Researcher: The target is cysteine-rich CPXCG from Gammaproteobacteria: MNQLVEERIYCPFCGEPISVLIDCSVPEQEYIEDCQVCCKPIDFMVTVDESGNPNVVVSGENDSY

The starting antibody Fv, with heavy (HC) and light (LC) chains each numbered sequentially, is: VH: QVQLQQPGAELVKPGASVKVSCKASGYTFTSYYMYWVKQRPGQGLEWIGRIYPDDDFINYNQKFKGKATLTVDKSSSTAYMQLSSLTSEDSAVYYCAITDDSTPRVFDYWGQGTSVTVSS VL: DIVMTQSQKFMSTSVGDRVSVTCKASQNIIFRLAWYQQKPGQSPKALIYSASSRLSGVPDRFTGSGSGTDFTLTISNVQSEDLAEYFCQQYYSRTLTFGAGTKLELK

Co-folded model of the target and the binder:
């Protein structure tokens, strides 16, 4: 059974608060999701500690160069 | 109903450039990324890039940087992909595609494809 | 780039059979996996997203399963219209990548 936890993050492009679901059964995750408001690609870096608590870091990447 | 209209074929010479069009209708053109995908027989599908028509934000597959250039014309709801310095390796079917709101980055709607043939 | 491997290029089946198409990712992509069907002369059609969720209008004989690196598309009670090529696609990373495809043929 996956442990889905709702987290609030702020989009690195538009600053809007975004509610996301994190699968806390996977201890290390790095993936892309587009912002619900501005559609820009957000890099998610997620770690899950021994107690099952997620730590979510988001960033925007300019991959023009 | 969503429609993505592409020309059926383009015949081009090596070293030249070609600009493939994708005319969109049936949805709000500026609100969805337009994706471009290459298909060669036996080589499967390759994602080329995507463009957000509202503000021209683009992501390229690094493999196609310098080969493909993505643009849009918002007034005609048309996306374009230009391929430069054509070689036989560029002969392929090229698709434009968009996603549905519930399935971002998964392509629900596809153009019919444009067959680009590079011949000497 | 994440490499998606479909080890079977061709699979033979008969109408009414159950067939499974496999796909392996070169790294953990959790559940960010889609399946596409492509018939000759047609554009690809999305069948499955999030590894196991069917898109609207896709018959329930198409079942997606797996997570992490190993994924399977199962077609139960194969119909003649299911004879097509099947591709997996990951959307975990910024660069989207596809498997090379598996062609499903009649015996």
């Amino acid at each position: 059974m996956n442990q889905l936890v709702e987290e609030r993050i702020y989009c690195p492009f538009c600053g809007e608060p975004i509610s996301v679901l994190i699968d806390c059964s996977v201890p290390e995750q790095e993936y892309i999701e587009d912002c619900q408001v501005c559609c820009k690609p957000i890099d998610f870096m997620v770690t899950v500690d021994e107690s099952g608590n997620p730590n979510v870091v988001v960033s925007g990447e300019n991959d023009s160069y | 109903q969503v429609q993505l209209q592409q020309p059926g074929a383009e015949l081009v010479k090596p070293g030249a450039s070609v600009k493939v069009s994708c005319k969109a209708s049936g949805y709000t053109f500026t609100s969805y990324y337009m994706y471009w995908v290459k298909q060669r027989p036996g080589q499967g599908l390759e994602w080329i890039g995507r463009i957000y028509p509202d503000d021209d934000f683009i992501n390229y597959n690094q493999k196609f940087k310098g080969k493909a250039t993505l643009t849009v014309d918002k007034s005609s709801s048309t996306a374009y992909m230009q391929l430069s310095s054509l070689t036989s390796e560029d002969s392929a079917v090229y698709y434009c595609a968009i996603t549905d709101d519930s399935t971002p980055r998964v392509f629900d709607y596809w153009g019919q494809g444009t067959s680009v043939t590079v011949s000497s | 780039d994440i490499v998606m491997t479909q080890s079977q290029k061709f699979m033979s089946t008969s109408v009414g059979d159950r067939v499974s198409v496999t796909c392996k990712a070169s790294q953990n992509i959790i559940f960010r996996l889609a399946w596409y069907q492509q018939k000759p002369g047609q554009s690809p059609k999305a069948l499955i997203y999030s590894a196991s969720s069917r898109l609207s209008g896709v018959p329930d004989r198409f079942t997606g399963s797996g997570s992490g690196t190993d994924f399977t598309l199962t077609i139960s009670n194969v119909q003649s219209e299911d004879l097509a090529e099947y591709f997996c696609q990951q959307y975990y990373s910024r660069t989207l990548t596809f498997g090379a495809g598996t062609k499903l043929e009649l015996k």

Modeller: Every structure and outcome here is computed, and nothing has been measured.

Researcher: What does the first candidate, LC R32→G/Y92→F, do?

Modeller: LC R32 forms a salt bridge with target E33 and rests on target Y31. LC Y92 lies against target E30 and Y31, hydrogen-bonding to the backbone of E30 and I32. The candidate is a poorer predicted binder, with no reliable pose. Losing the charge or the hydroxyl could be responsible.

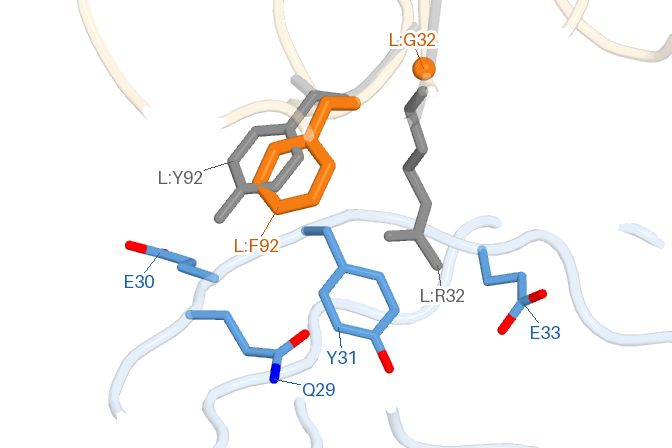
LC R32→G/Y92→F near target E30, Y31 and E33, with old side chains gray, new ones orange and target residues blue. Throughout, dashed lines are the polar contacts of just the one model drawn; the text follows the consensus of the predictions, so the two can differ.

Researcher: And HC Y35→R/Y52→K/R105→L?

Modeller: HC Y35 grazes target D34, HC Y52 contacts target C39, and HC R105 leans on target I32. This ranks far lower. No dependable pose emerges, so the mutations cannot be judged separately.

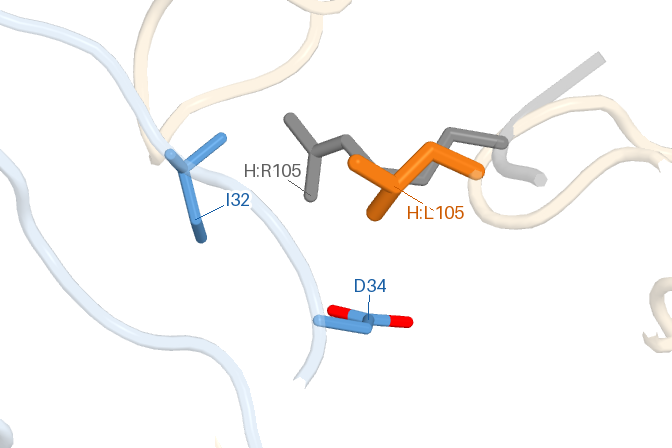
HC R105→L beside target I32 and D34.

Researcher: What about HC Y33→L?

Modeller: The tyrosine sits against target C39 and hydrogen-bonds to its backbone. Leucine is expected to hurt, and the pose becomes uncertain. Its side chain has neither a ring nor a hydrogen-bond donor, and either may matter.

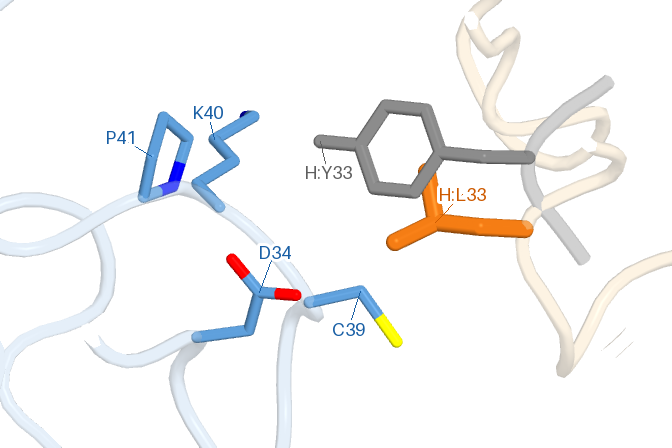
HC Y33→L near target C39, K40 and P41.

Researcher: How does HC Y35→R fare alone?

Modeller: The tyrosine only brushes target D34, yet the candidate is a far poorer predicted binder, with no settled pose. This mutation alone could therefore account for the earlier triple's result. Arginine might seem to suit an aspartate, but it may disrupt packing within the antibody.

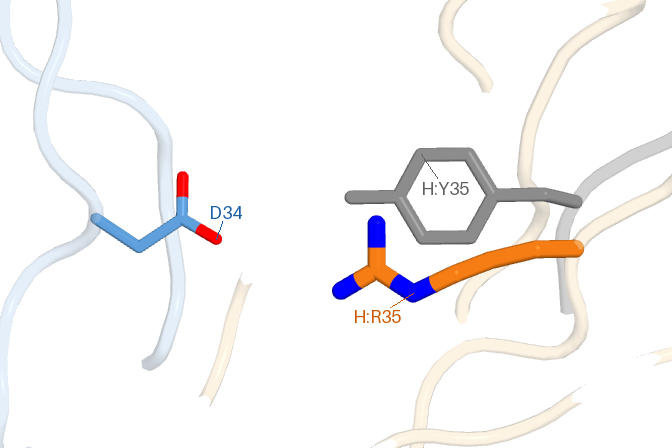
HC Y35→R with target D34.

Researcher: And HC I58→K?

Modeller: The isoleucine has marginal contact with target D63. The ranking is about the same. Lysine finds no steady partner, and D63 loses its links to HC N59 and LC R94, suggesting that those links are dispensable.

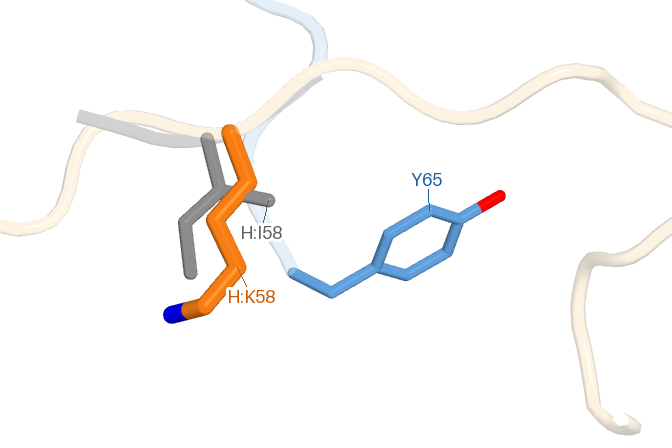
HC I58→K near target Y65.

Researcher: Next is HC T103→P with LC F31→Y/R32→K.

Modeller: HC T103 has no stable target contact, LC F31 skims target D23, and LC R32 engages target Y31 and E33. The modelled interface improves, making this the current lead. LC K32 keeps those contacts and also packs against E33, while LC Y31 lightly touches target L4, L21, D23 and E33. HC P103 makes no steady contact, but its neighbour P104 now rests on target D34, perhaps because proline stiffens the loop. LC R94 loses its salt bridge to target D63. No single mutation can take the credit.

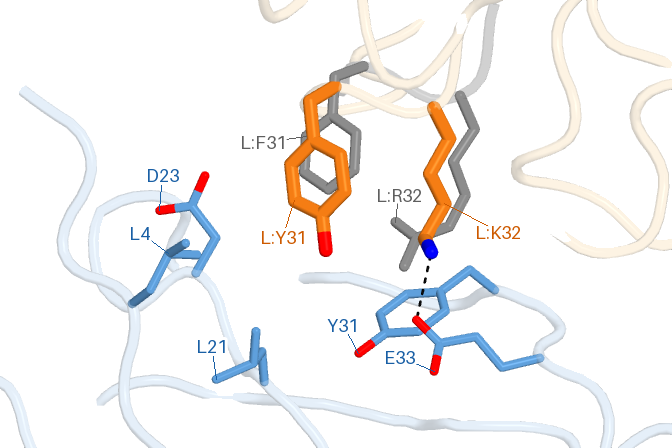
LC F31→Y/R32→K among target L4, L21, D23, Y31 and E33.

Researcher: What about HC F57→W with LC S93→D/R94→N?

Modeller: HC F57 covers target K40 and P41. LC S93 grazes target I32, while LC R94 lies against it and pairs with target D43. The modelled interface deteriorates sharply. HC W57 additionally reaches target F13, and HC R105 pairs with target D34, but LC N94 retains only the I32 contact. Removing a positive charge and adding a negative one probably suits this acidic surface poorly.

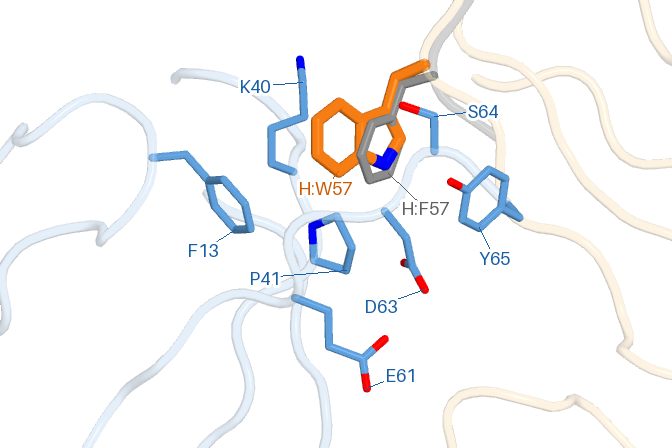
HC F57→W near target F13, K40 and P41.

Researcher: And HC N59→S?

Modeller: In the current lead, the asparagine just brushes target P41. Predicted binding is essentially unchanged. Serine brushes target D63 instead, so neither side chain seems to contribute much.

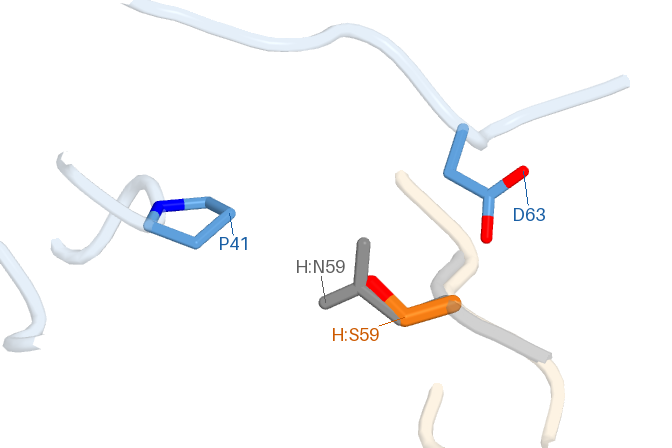
HC N59→S with target P41 and D63.

Researcher: What happens with HC R50→N/I58→Q and LC Y92→S?

Modeller: HC R50 forms a salt bridge with target D34, HC I58 has no steady partner, and LC Y92 lies along target E30 to I32. The candidate ranks far lower, and its pose shifts. The salt bridge disappears, and LC S92 keeps only the backbone bond to I32. HC Q58 engages target N62 to S64, and its neighbours gain contacts, but HC Y33 and Y52 stop packing on target C39, and LC I30 leaves target V26. New contacts on the target's tail apparently cannot make up for these losses.

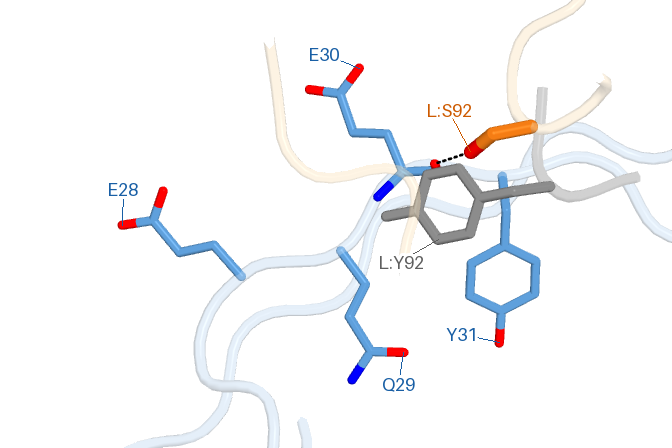
LC Y92→S beside target E28 to Y31.

Researcher: And HC P103→T with LC K32→R/Y92→G?

Modeller: The first two restore starting residues, replacing a proline with no steady target contact and a lysine on target Y31 and E33. The third removes the ring lying on target E30 and Y31. Together they are expected to hurt. LC R32 still pairs with E33, and LC G92 keeps only the backbone bond to target I32. Packing by HC P104 on target D34 and LC I30 on target V26 also goes. Both the reversions and the missing ring may contribute.

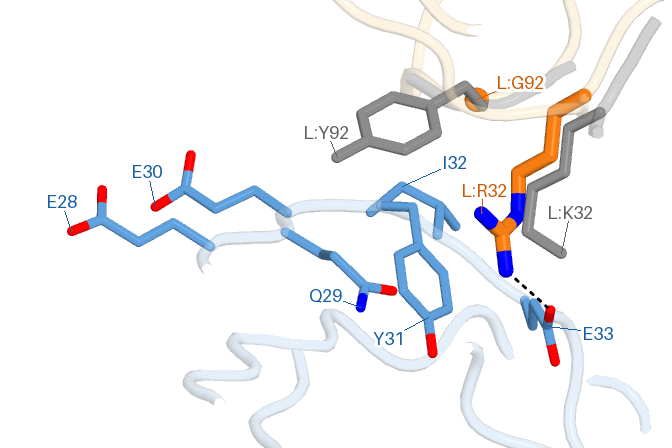
LC K32→R/Y92→G along target E28 to E33.

Researcher: What does LC Y91→I do?

Modeller: This tyrosine makes only glancing contact with target I32. Isoleucine gives a much poorer predicted binder with no trustworthy pose. Target contacts do not explain that, though the ring may support the surrounding loops.

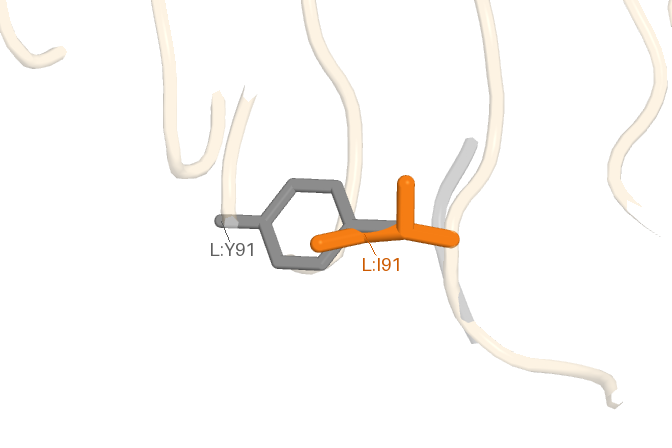
LC Y91→I, with no target residue close enough to draw.

Researcher: And LC Y91→L?

Modeller: It replaces the same lightly touching ring, and it too ranks far lower, without a reliable pose. Moving the side chain's branch point does not help, which suggests that aliphatic bulk cannot substitute for tyrosine.

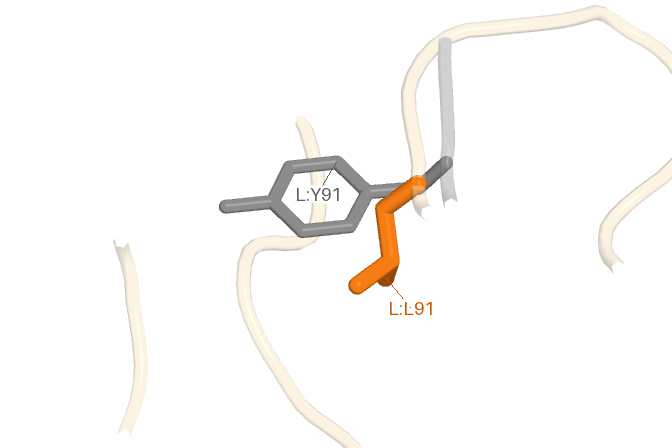
LC Y91→L, with no target residue within drawing range.

Researcher: What about LC Y91→H/Y92→G?

Modeller: LC Y91 skims target I32, and LC Y92 rests on target E30 and Y31. The modelled interface deteriorates greatly. Histidine still skims I32, and glycine retains only the backbone bond to it. HC R105 gains a salt bridge to target D34, while LC I30 leaves target V26. Histidine may be an inadequate replacement, but the missing ring at 92 confounds the comparison.

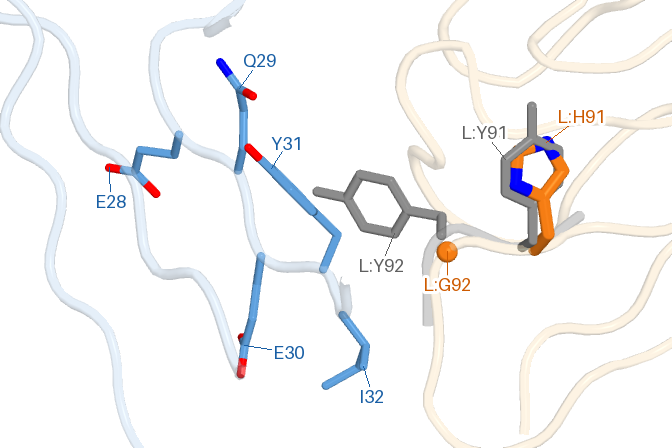
LC Y91→H/Y92→G near target E28 to I32.

Researcher: And LC K32→R/R94→N?

Modeller: LC K32 engages target Y31 and E33, and LC R94 engages target I32 and D43. The pair is expected to hurt badly, and no pose is dependable. Since the starting design held a pose with LC R32, losing R94 is the likelier cause, although it is not isolated.

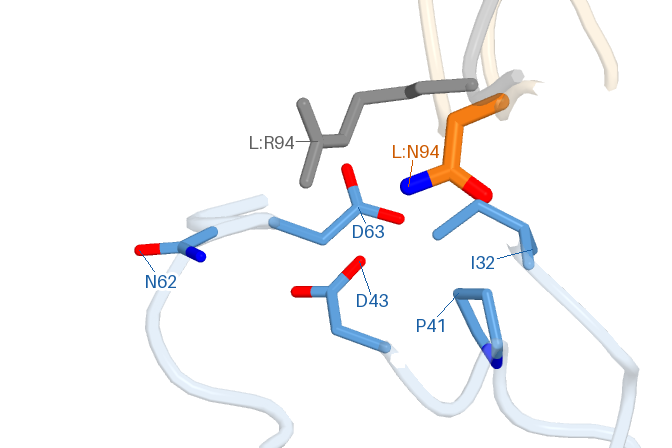
LC R94→N laid onto the earlier design's pose, near target I32, D43 and D63.

Researcher: How about HC Y33→W?

Modeller: The tyrosine contacts target C39 and bonds to its backbone. Tryptophan gives a better predicted binder and becomes the current lead. It preserves the hydrogen bond and extends its packing to target K40 and P41, while HC F57 reaches target F13. Unlike leucine, it offers both a donor and a broad ring, which probably explains their opposite outcomes.

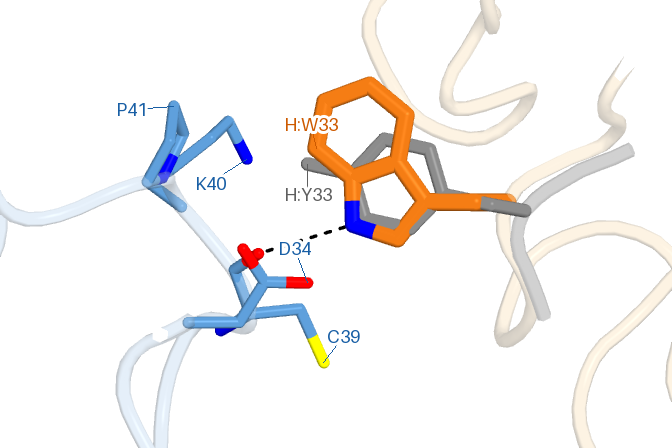
HC Y33→W beside target C39, K40 and P41.

Researcher: And HC Y52→F/F57→Y?

Modeller: HC Y52 rests on target C39, and HC F57 now touches target F13, K40, P41 and D63. This ranks higher and takes over as the current lead. HC F52 keeps the C39 contact without a hydroxyl. HC Y57 stays on F13, K40 and P41 and hydrogen-bonds to the backbone of target E61. HC K65 also pairs with D63, and LC R94 packs against E61. The new hydrogen bond plausibly helps, but the mutations are not separated.

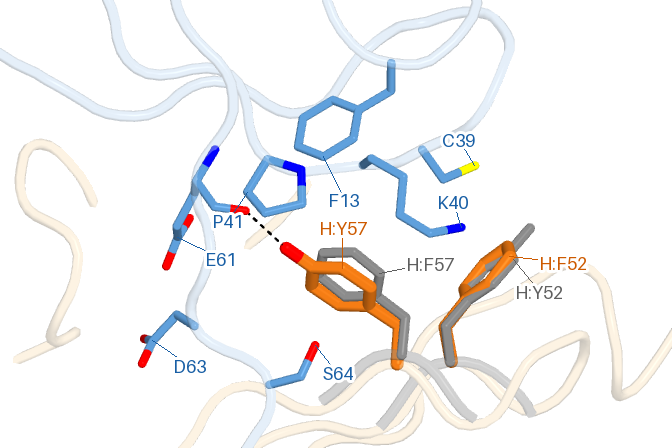
HC Y52→F/F57→Y near target F13, C39, K40, P41 and E61.

Researcher: What about LC S93→G?

Modeller: Serine has only a slight contact with target I32. The candidate ranks about level, so the current lead stays. Glycine grazes I32 too, suggesting that the serine side chain adds little.

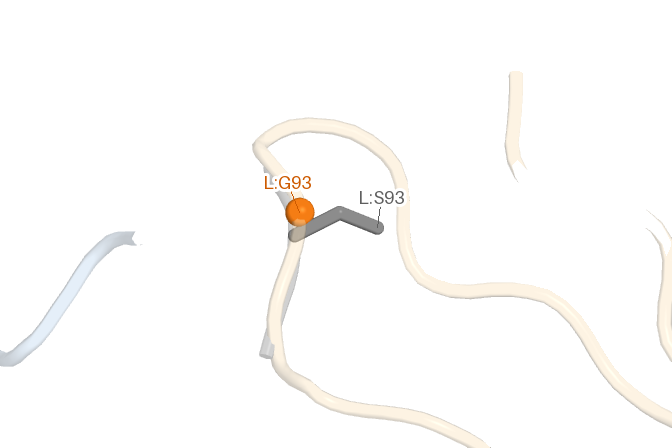
LC S93→G, with no target residue near enough to show.

Researcher: Which design is best overall?

Modeller: The one carrying HC Y33→W/Y52→F/F57→Y/T103→P and LC F31→Y/R32→K. It is a far better predicted binder than the start, with a confidently modelled interface.

Its sequence is: VH: QVQLQQPGAELVKPGASVKVSCKASGYTFTSYWMYWVKQRPGQGLEWIGRIFPDDDYINYNQKFKGKATLTVDKSSSTAYMQLSSLTSEDSAVYYCAITDDSPPRVFDYWGQGTSVTVSS VL: DIVMTQSQKFMSTSVGDRVSVTCKASQNIIYKLAWYQQKPGQSPKALIYSASSRLSGVPDRFTGSGSGTDFTLTISNVQSEDLAEYFCQQYYSRTLTFGAGTKLELK

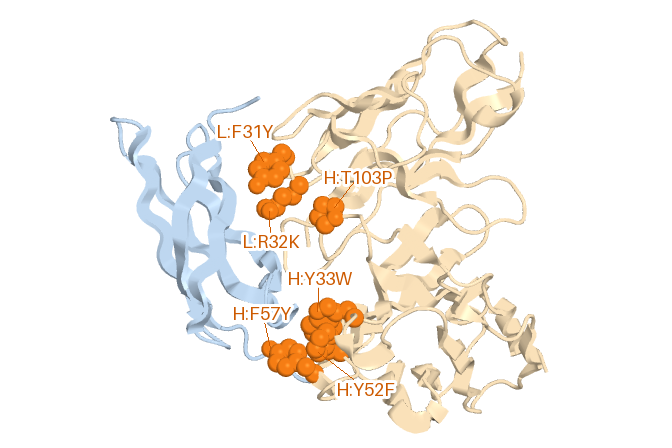
The final complex, with the target pale blue, the binder pale orange and side chains that differ from the start as orange spheres.

Researcher: So what does this target want from a binder?

Modeller: The predictions favor aromatic rings around target C39 to P41: tryptophan at HC 33, bonding to the backbone, alongside HC F52 and Y57. They also favor LC Y92, which covers target E30 and Y31 while pairing backbone to backbone with I32.

Positive side chains suit particular acids: HC R50 at target D34, LC K32 at E33, and LC R94 at D43 and E61. HC D55 complements target K40, and HC P104 and R105 pack on D34. The evidence for these charges and for LC Y92 comes from contacts and combined mutations.

The predictions argue against leucine at HC 33, small residues at LC 92 and removing the paired positive charges. They also favor keeping HC Y35 and LC Y91, despite how little target those touch. Extra positive charge brings no automatic benefit, and HC I58→K, HC N59→S and LC S93→G each make little predicted difference.